# Antibody Fv mutants against the phosphocarrier protein NPr

Target, bacterial phosphocarrier protein NPr: MTKCTLKIVNEKGLHARASAKLVEVVEAFDAQAEVAKDGMSASGDSIMGLLMLAASKGTFIDVETSGPDAEALAEALTALVADKFGEGA

Starting Fv, numbered sequentially along each chain: VH: DVQLKQSGSSLVQPSQSLSVTCTVSGFSLTRYGVHWVRQSPGKGLEWLGVIKKKGNTKYNAAFISRLSITKDNSKSQVFFKMNSLQARDTAIYYCARGEIGPFSFNIMDYWGQGTSVTVSS VL: DIQVTQTPSSLSASLGGKVTITCKTSQDVYNDLAWYQHKPGKGPRLLIHYASTLQPGIPSRFSGSGSGRDYSFSISNLEPEDIATYYCLQTDPTRTFGGGTKLEIK

Predicted complex (target, then binder):
């Protein structure tokens, strides 16, 4: 089990495309992710759950990963968020 | 060493089905997806589909009605079937391992040797 | 669906020279674009992923750049082994290869 806190830095935040990208990354690993913000949580494999977190630019999400690839998934999600989900802005 | 070995070349009559087996070693089908791509003489490379590590599939929309990808994790085998072949389906068919990583999933890092398929006219 | 237009369809260049190949997409693909080398009788070889990230073991004379809808791939210091057909691949949300560029060295 691996825990990290990630700052949202892309302009659109955890919107539909970014949420879909996060889910695809989670599904690429033999691991699970739980994503939390402000007392709400969502599975890292649920686009709708992630959208409901309403994580905008400048806010933080708490990520907990578990399973055989838990550490690799946490590193991958850290890199994805830091790269603004590939959005340039 | 990562390897993908494909069943041999085929001559197929029009309207019949193609079946290709991709046997993998050096990695587990429970951790990696396998993609299928073909190279036809005037068109270059075309992505056909993928079977993901959990067994779910995604297909190129142009082929979805006649394409089926399945696997047997315990035998390290992926099975590609395409129905209703025509002359335009003459190509070299490849299986390839899907990379894992936040910026590299859905790319293909190791490829099989290819299976040459000729559809008689 | 996403269209990928790769140019040129063929080119010829001198040993030691530099070539540039471009791929344009019909919509933003957010750096989800890879470059492959394909030689007859072999499976394609992945050179670059995520627009500009060089694969381990690939020489630094291969490079990629671009963003949005416009991506470029370059080979500097051309060597005889670079004779091949090169393809871009748009990797997300769909998987679409460019039409290919056949490189010859004169």
């Amino acid at each position: 089990m691996t825990k990290c806190t990630l700052k949202i830095v892309n302009e659109k935040g955890l919107h539909a495309r970014a949420s879909a990208k996060l889910v695809e990354v989670v599904e690429a690993f033999d691991a699970q992710a739980e994503v939390a913000k402000d007392g709400m949580s969502a599975s890292g494999d649920s686009i709708m759950g992630l959208l409901m977190l309403a994580a905008s630019k400048g806010t933080f999400i708490d990520v907990e990963t578990s399973g055989p690839d838990a550490e690799a998934l946490a590193e991958a999600l850290t890199a994805l968020v830091a790269d603004k989900f590939g959005e340039g802005a | 060493d990562v390897q993908l070995k494909q069943s041999g070349s085929s001559l197929v009559q029009p309207s019949q089905s193609l079946s290709v087996t991709c046997t993998v070693s050096g990695f587990s089908l429970t951790r990696y997806g396998v993609h299928w791509v073909r190279q036809s003489p005037g068109k270059g490379l075309e992505w056909l589909g993928v079977i993901k590590k959990k067994g779910n599939t995604k297909y190129n929309a142009a082929f979805i009605s006649r394409l089926s990808i399945t696997k047997d994790n315990s035998k390290s085998q992926v099975f590609f079937k395409m129905n209703s072949l025509q002359a335009r389906d003459t190509a070299i068919y490849y299986c390839a391992r899907g990379e894992i990583g936040p910026f590299s999933f859905n790319i293909m890092d190791y490829w099989g040797q290819g299976t040459s398929v000729t559809v008689s006219s | 669906d996403i269209q990928v237009t790769q140019t040129p369809s063929s080119l010829s260049a001198s040993l030691g020279g530099k070539v540039t190949i471009t791929c344009k997409t019909s919509q933003d693909v957010y750096n989800d674009l890879a470059w492959y080398q394909h030689k007859p009788g072999k499976g394609p070889r992945l050179l670059i992923h995520y627009a500009s990230t060089l694969q381990p073991g690939i020489p630094s004379r291969f490079s990629g750049s671009g963003s949005g809808r416009d991506y470029s791939f370059s080979i500097s210091n051309l060597e005889p082994e670079d004779i091949a057909t090169y393809y871009c691949l748009q990797t997300d949300p769909t998987r679409t290869f460019g039409g290919g560029t056949k490189l010859e060295i004169k």

All structures and binding effects described here are computational predictions, not experimental measurements.

## Heavy-chain CDR-H1 and CDR-H2

The first mutant combines heavy-chain R31K and K53P. R31 forms a salt bridge with target D69, and K53 lies against target A28 and F29, hydrogen bonding to their backbone. Predicted affinity is much higher, and the mutant becomes the template. K31 keeps the bridge and P53 rests on A28, while heavy-chain K52, K54 and K58 gain polar contacts with target E27, A31 and E24, respectively. Proline may hold CDR-H2 in a better shape, although neither mutation is tested alone.

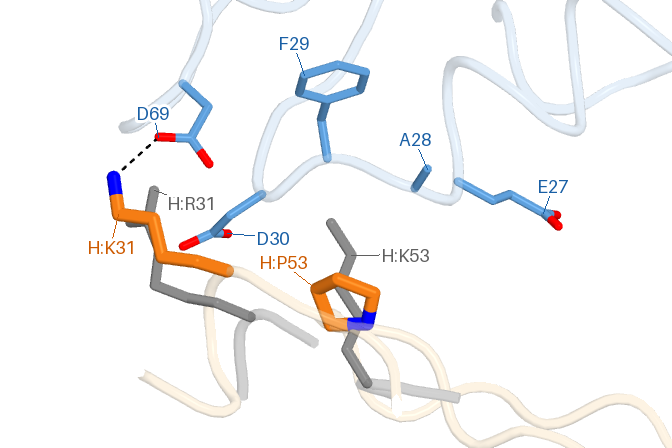
Heavy-chain R31K and K53P near target A28, F29 and D69, with old side chains gray, new ones orange and target residues blue. Only one of the repeated predictions is pictured each time, with dashes for its possible hydrogen bonds; the description keeps to bonds found in a majority of the models.

## CDR-H3 and the light-chain loops

Heavy-chain N106Y is combined with light-chain D32L and Y50S. N106 grazes target E24, D32 forms salt bridges with target R17 and K21, and Y50 hydrogen bonds to target D83. The mutant scores far below the template. No reliable pose emerges, so the loss of polar anchors is only a possible explanation.

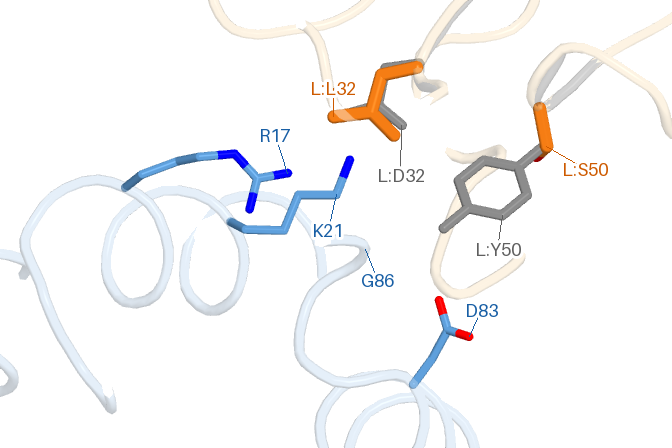
Light-chain D32L and Y50S, laid onto the template pose, near target R17, K21 and D83.

Light-chain P93L replaces a CDR-L3 proline that has no steady target contact. It is computed to be favorable and is carried forward. L93 reaches target A20 and K21, probably adding nonpolar contact with the helix, and neighboring light-chain D92 gains a salt bridge with target R17.

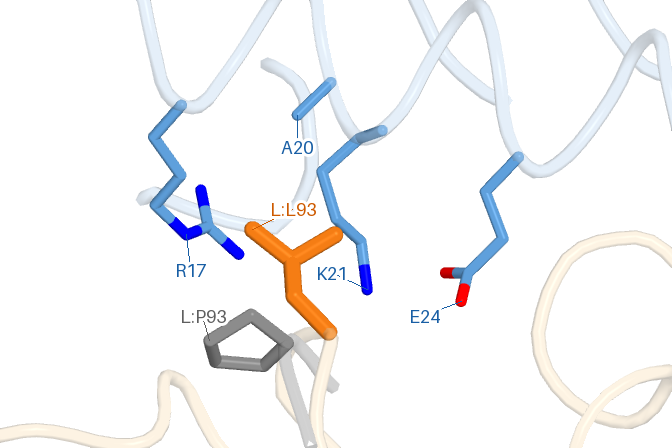
Light-chain P93L beside target R17, A20, K21 and E24.

The next mutant pairs heavy-chain N56T with light-chain L93F. N56 hydrogen bonds to target E27, and L93 touches target A20 and K21. Predicted affinity is lower. F93 extends its contacts to target R17 and E24, but T56 loses the hydrogen bond. Either that loss or the ring's bulk could be responsible.

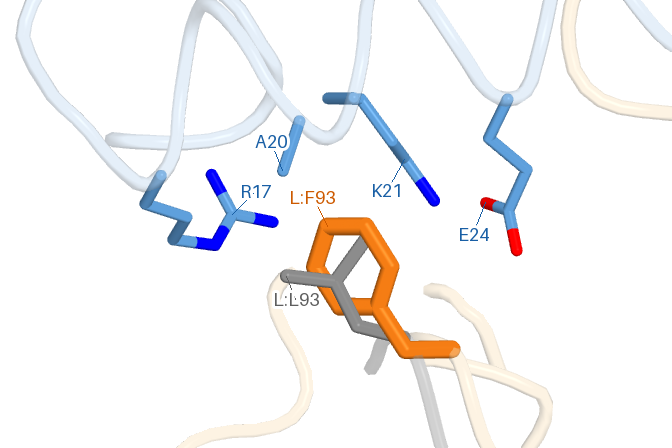
Light-chain L93F beside target R17, A20, K21 and E24.

Heavy-chain F103L alters a CDR-H3 residue lying against target D83. Predicted affinity is essentially unchanged, and the template stays. Leucine makes the same contact, suggesting that aromaticity is unnecessary here.

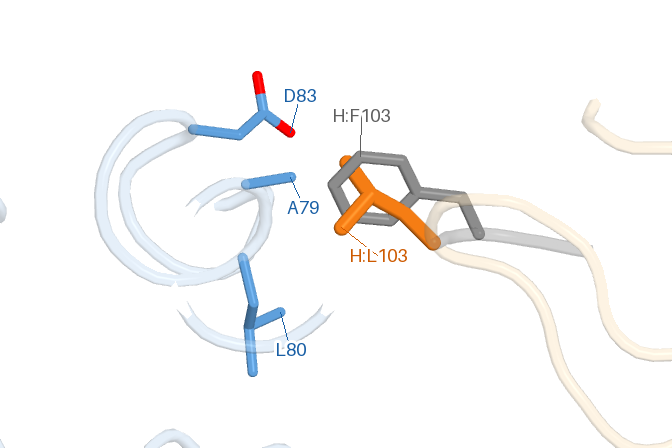
Heavy-chain F103L near target A79, L80 and D83.

Heavy-chain I100V and light-chain D92A change residues that, respectively, touch target F29 and form a salt bridge with target R17. The pair is computed to be strongly unfavorable. V100 loses steady contact, A92 meets R17 without a complementary charge, and heavy-chain K31 loses target D69. Removing the acid is a plausible cause, but it is not isolated.

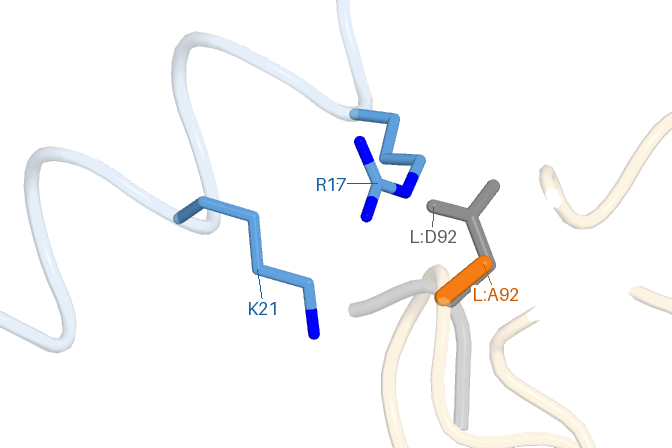
Light-chain D92A near target R17 and K21, with the template laid onto the mutant pose.

Heavy-chain K52Y accompanies light-chain L93W. K52 forms a salt bridge with target E27, while L93 contacts target A20 and K21. This mutant scores below the template. Y52 touches target E27 and A28 without a charge pair, and W93 exchanges K21 for target E24. Heavy-chain N56 also loses its hydrogen bond, leaving several candidate causes.

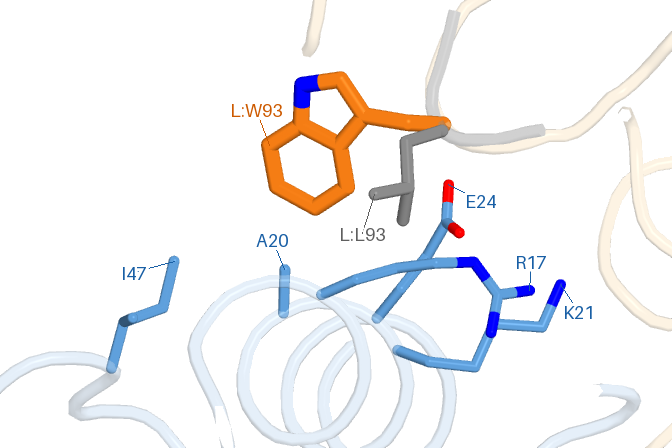
Light-chain L93W near target A20, K21 and E24.

Light-chain L93W is then made alone, again replacing the leucine against target A20 and K21. Predicted affinity is much lower. W93 contacts target A20, E24 and I47 but leaves K21, so the indole is probably too large for the leucine's place. K52Y may have softened this penalty in the preceding mutant.

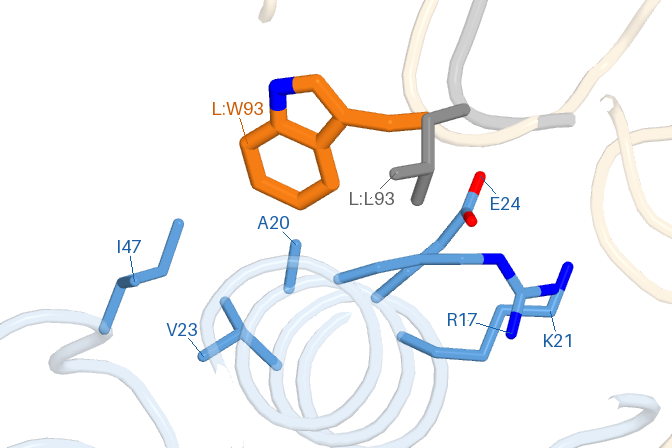
Light-chain L93W among target A20, K21, E24 and I47.

Heavy-chain I100V, F103L and F105Y are combined in CDR-H3. I100 touches target F29, F103 touches target D83, and F105 lies across target E24, V25 and A28. The combination scores above the template and replaces it. V100 retains F29, L103 adds target A79, and Y105 hydrogen bonds to target K21 while keeping E24 and V25. The three may fit the helices better together, with no single one clearly responsible. Valine's tolerance here points toward D92A as the earlier liability.

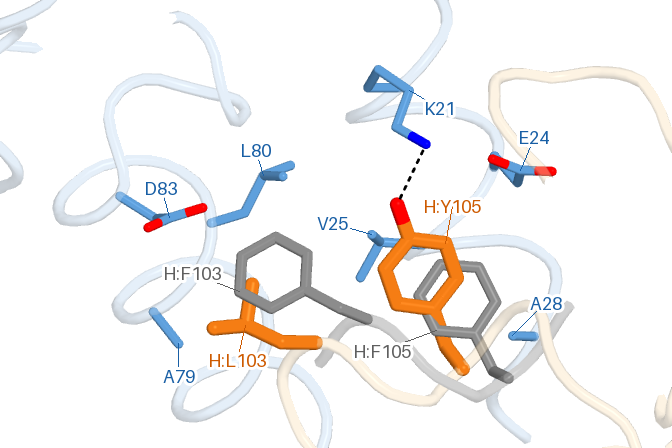
Heavy-chain F103L and F105Y near target K21, E24, V25, A79 and D83.

## The interface around target R17 and K21

Light-chain D32Y and D92E alter two aspartates that form salt bridges with target K21, with D92 also bridging to target R17. The pair is computed to be unfavorable. Y32 lies against K21, and E92 keeps both bridges and adds a backbone hydrogen bond to K21. However, D32's charge pair, the heavy-chain Y105 hydrogen bond and the light-chain L93 contacts disappear, which may outweigh the gains.

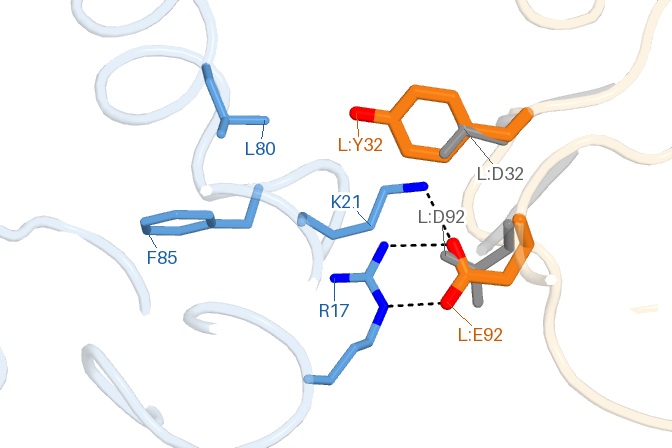
Light-chain D32Y and D92E beside target R17 and K21.

Light-chain D32Y and D92E next appear with heavy-chain N106H. The aspartates hold the same salt bridges, and N106 only brushes target K21 and E24. Predicted affinity is far lower than the template's. The light-chain pair brings the same gains and losses as before, and H106 merely grazes E24. Histidine appears to add a penalty that the contacts do not explain.

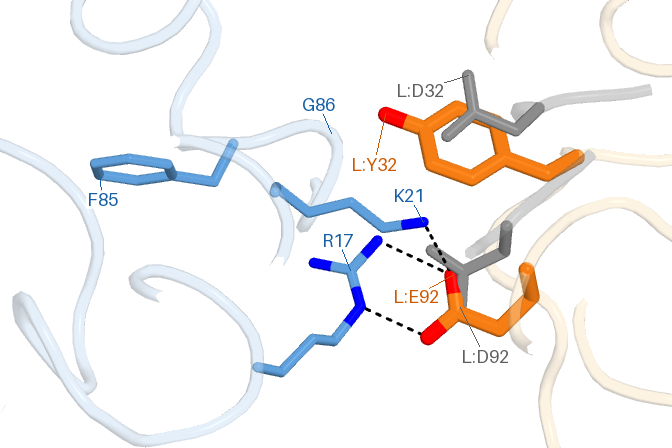
Light-chain D32Y and D92E near target R17, K21 and F85.

Another mutant joins light-chain D32Y and D92E to heavy-chain K52L and G101L. Both aspartates again pair with target K21, K52 bridges to target E27, and G101 has no steady contact. Predicted affinity is higher, and all four mutations enter the template. Y32 and E92 meet K21 as before, and L52 rests against E27 while heavy-chain K58 takes over the salt bridge. L101 makes no steady contact but might reshape CDR-H3. Because the light-chain pair alone is unfavorable, the gain appears to require one or both leucines.

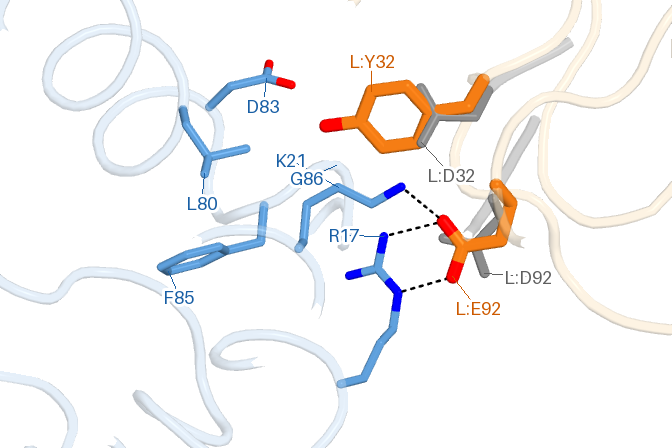
Light-chain D32Y and D92E near target R17, K21, D83 and F85.

## The helical surface and its flanking loops

Heavy-chain P53A and Y105N are combined with light-chain T91S. P53 contacts target A28, Y105 now covers target V25 and L80, and T91 skims target K21 and E24. The mutant is computed to be highly unfavorable. All three smaller replacements make only glancing contacts. Uncovering the hydrophobic V25 and L80 is a likely cost, and losing proline's rigidity may contribute.

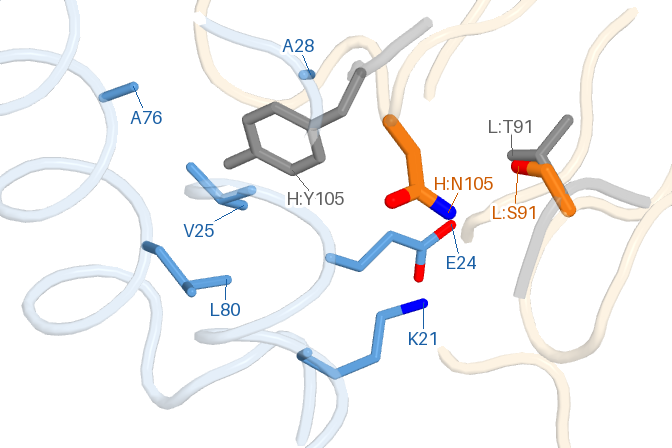
Heavy-chain Y105N and light-chain T91S near target K21, E24, V25 and L80.

Light-chain Y30E replaces a CDR-L1 ring that spans target R17, G86 and E87. It scores far below the template. E30 still touches R17 and E87, but loses G86 and forms no salt bridge. The penalty probably reflects the missing flat surface and a negative charge placed beside E87.

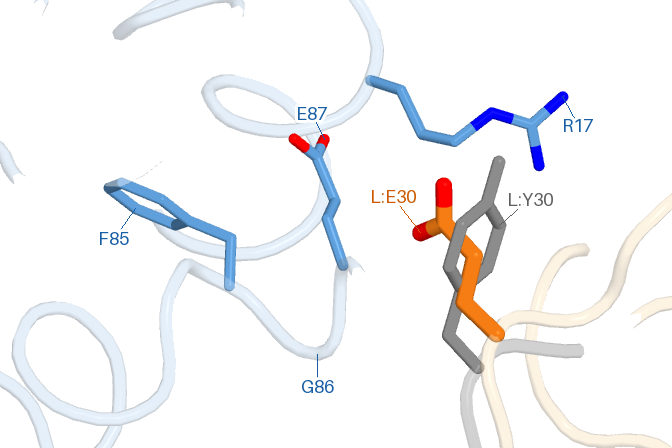
Light-chain Y30E beside target R17, G86 and E87.

Light-chain Y50K changes the CDR-L2 residue that hydrogen bonds to target D83. The mutation is computed to be neutral and is not retained. K50 forms a salt bridge with D83, apparently an even trade for the hydrogen bond.

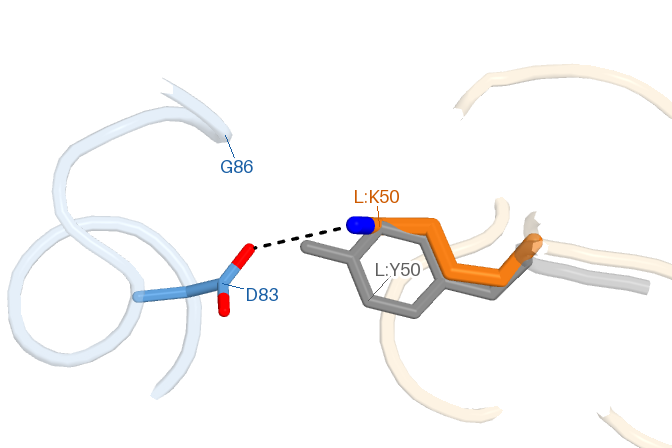
Light-chain Y50K near target D83 and G86.

Heavy-chain Y105F removes the hydroxyl from the ring covering target V25 and L80. The mutant scores level with the template, which keeps tyrosine. F105 preserves both contacts, suggesting that the ring matters more than the hydroxyl in this setting.

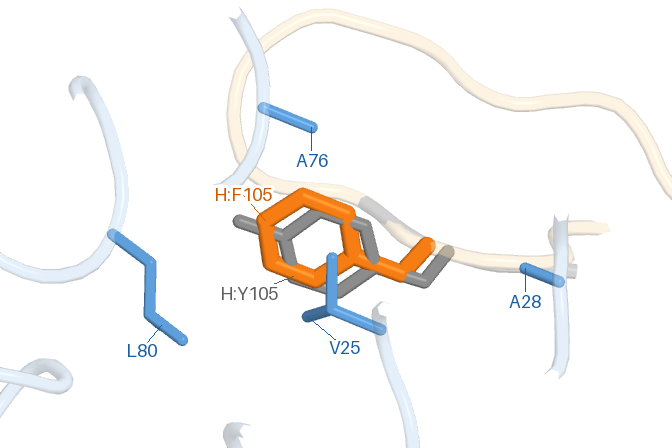
Heavy-chain Y105F near target V25, A28 and L80.

Heavy-chain K54R is paired with light-chain Y32F. K54 hydrogen bonds to the backbone of target A31, and Y32 lies against target K21. Predicted affinity is about the same, and neither mutation is kept. R54 trades the hydrogen bond for a salt bridge with target D45, and F32 retains K21, so both exchanges may be roughly equivalent.

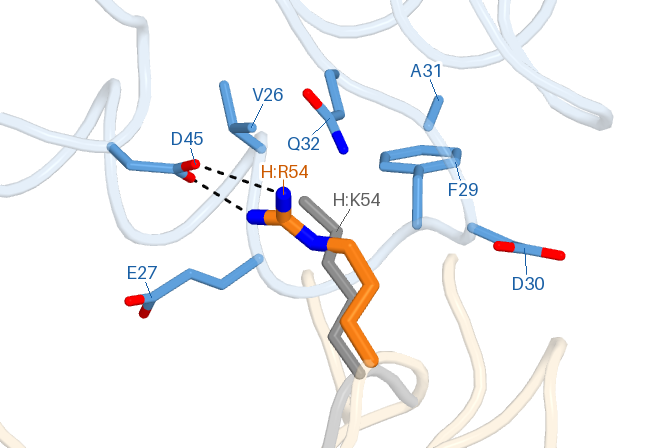
Heavy-chain K54R near target A31 and D45.

## The complete interface

The best design carries heavy-chain R31K, K52L, K53P, I100V, G101L, F103L and F105Y, with light-chain D32Y, D92E and P93L. Its predicted affinity is much higher than that of the starting Fv, and its interface is modelled with confidence.

Final Fv: VH: DVQLKQSGSSLVQPSQSLSVTCTVSGFSLTKYGVHWVRQSPGKGLEWLGVILPKGNTKYNAAFISRLSITKDNSKSQVFFKMNSLQARDTAIYYCARGEVLPLSYNIMDYWGQGTSVTVSS VL: DIQVTQTPSSLSASLGGKVTITCKTSQDVYNYLAWYQHKPGKGPRLLIHYASTLQPGIPSRFSGSGSGRDYSFSISNLEPEDIATYYCLQTELTRTFGGGTKLEIK

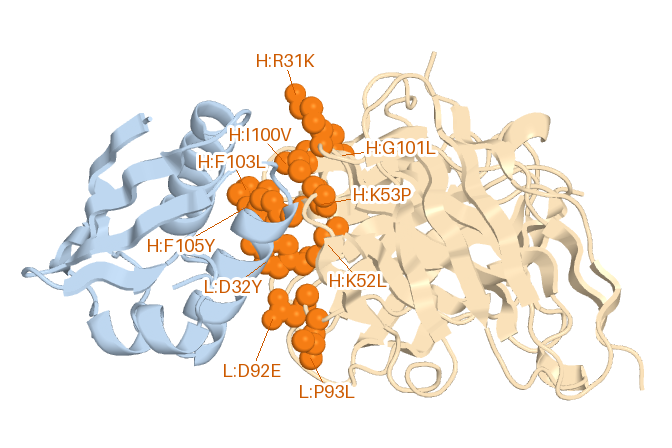
The final complex, with the target pale blue, the Fv pale orange and side chains that differ from the start shown as orange spheres.

The predictions favor a hydrophobic CDR-H3 flanked by complementary charges. Heavy-chain 105 suits either tyrosine or phenylalanine over target V25 and L80, with heavy-chain V100 against target F29 and L103 against target A79 and D83. Heavy-chain P53 covers target A28. Heavy-chain K31 and K58 and light-chain R95 pair with target D69, E27 and E24, respectively, while heavy-chain K54 and N56 supply hydrogen bonds.

In the light chain, the predictions favor tyrosine at 30 across target R17, G86 and E87, an acid at 92 for target R17 and K21, and tyrosine or lysine at 50 for target D83. A ring at light-chain 32 fares well only alongside the heavy-chain K52L and G101L pair. Leucine is preferred at light-chain 93, although its direct contacts fade in the final design.

The clearest changes to avoid are glutamate at light-chain 30 and tryptophan at light-chain 93. Combined mutants also argue, less directly, against removing the acid at light-chain 92, shrinking heavy-chain 105 or enlarging heavy-chain 106.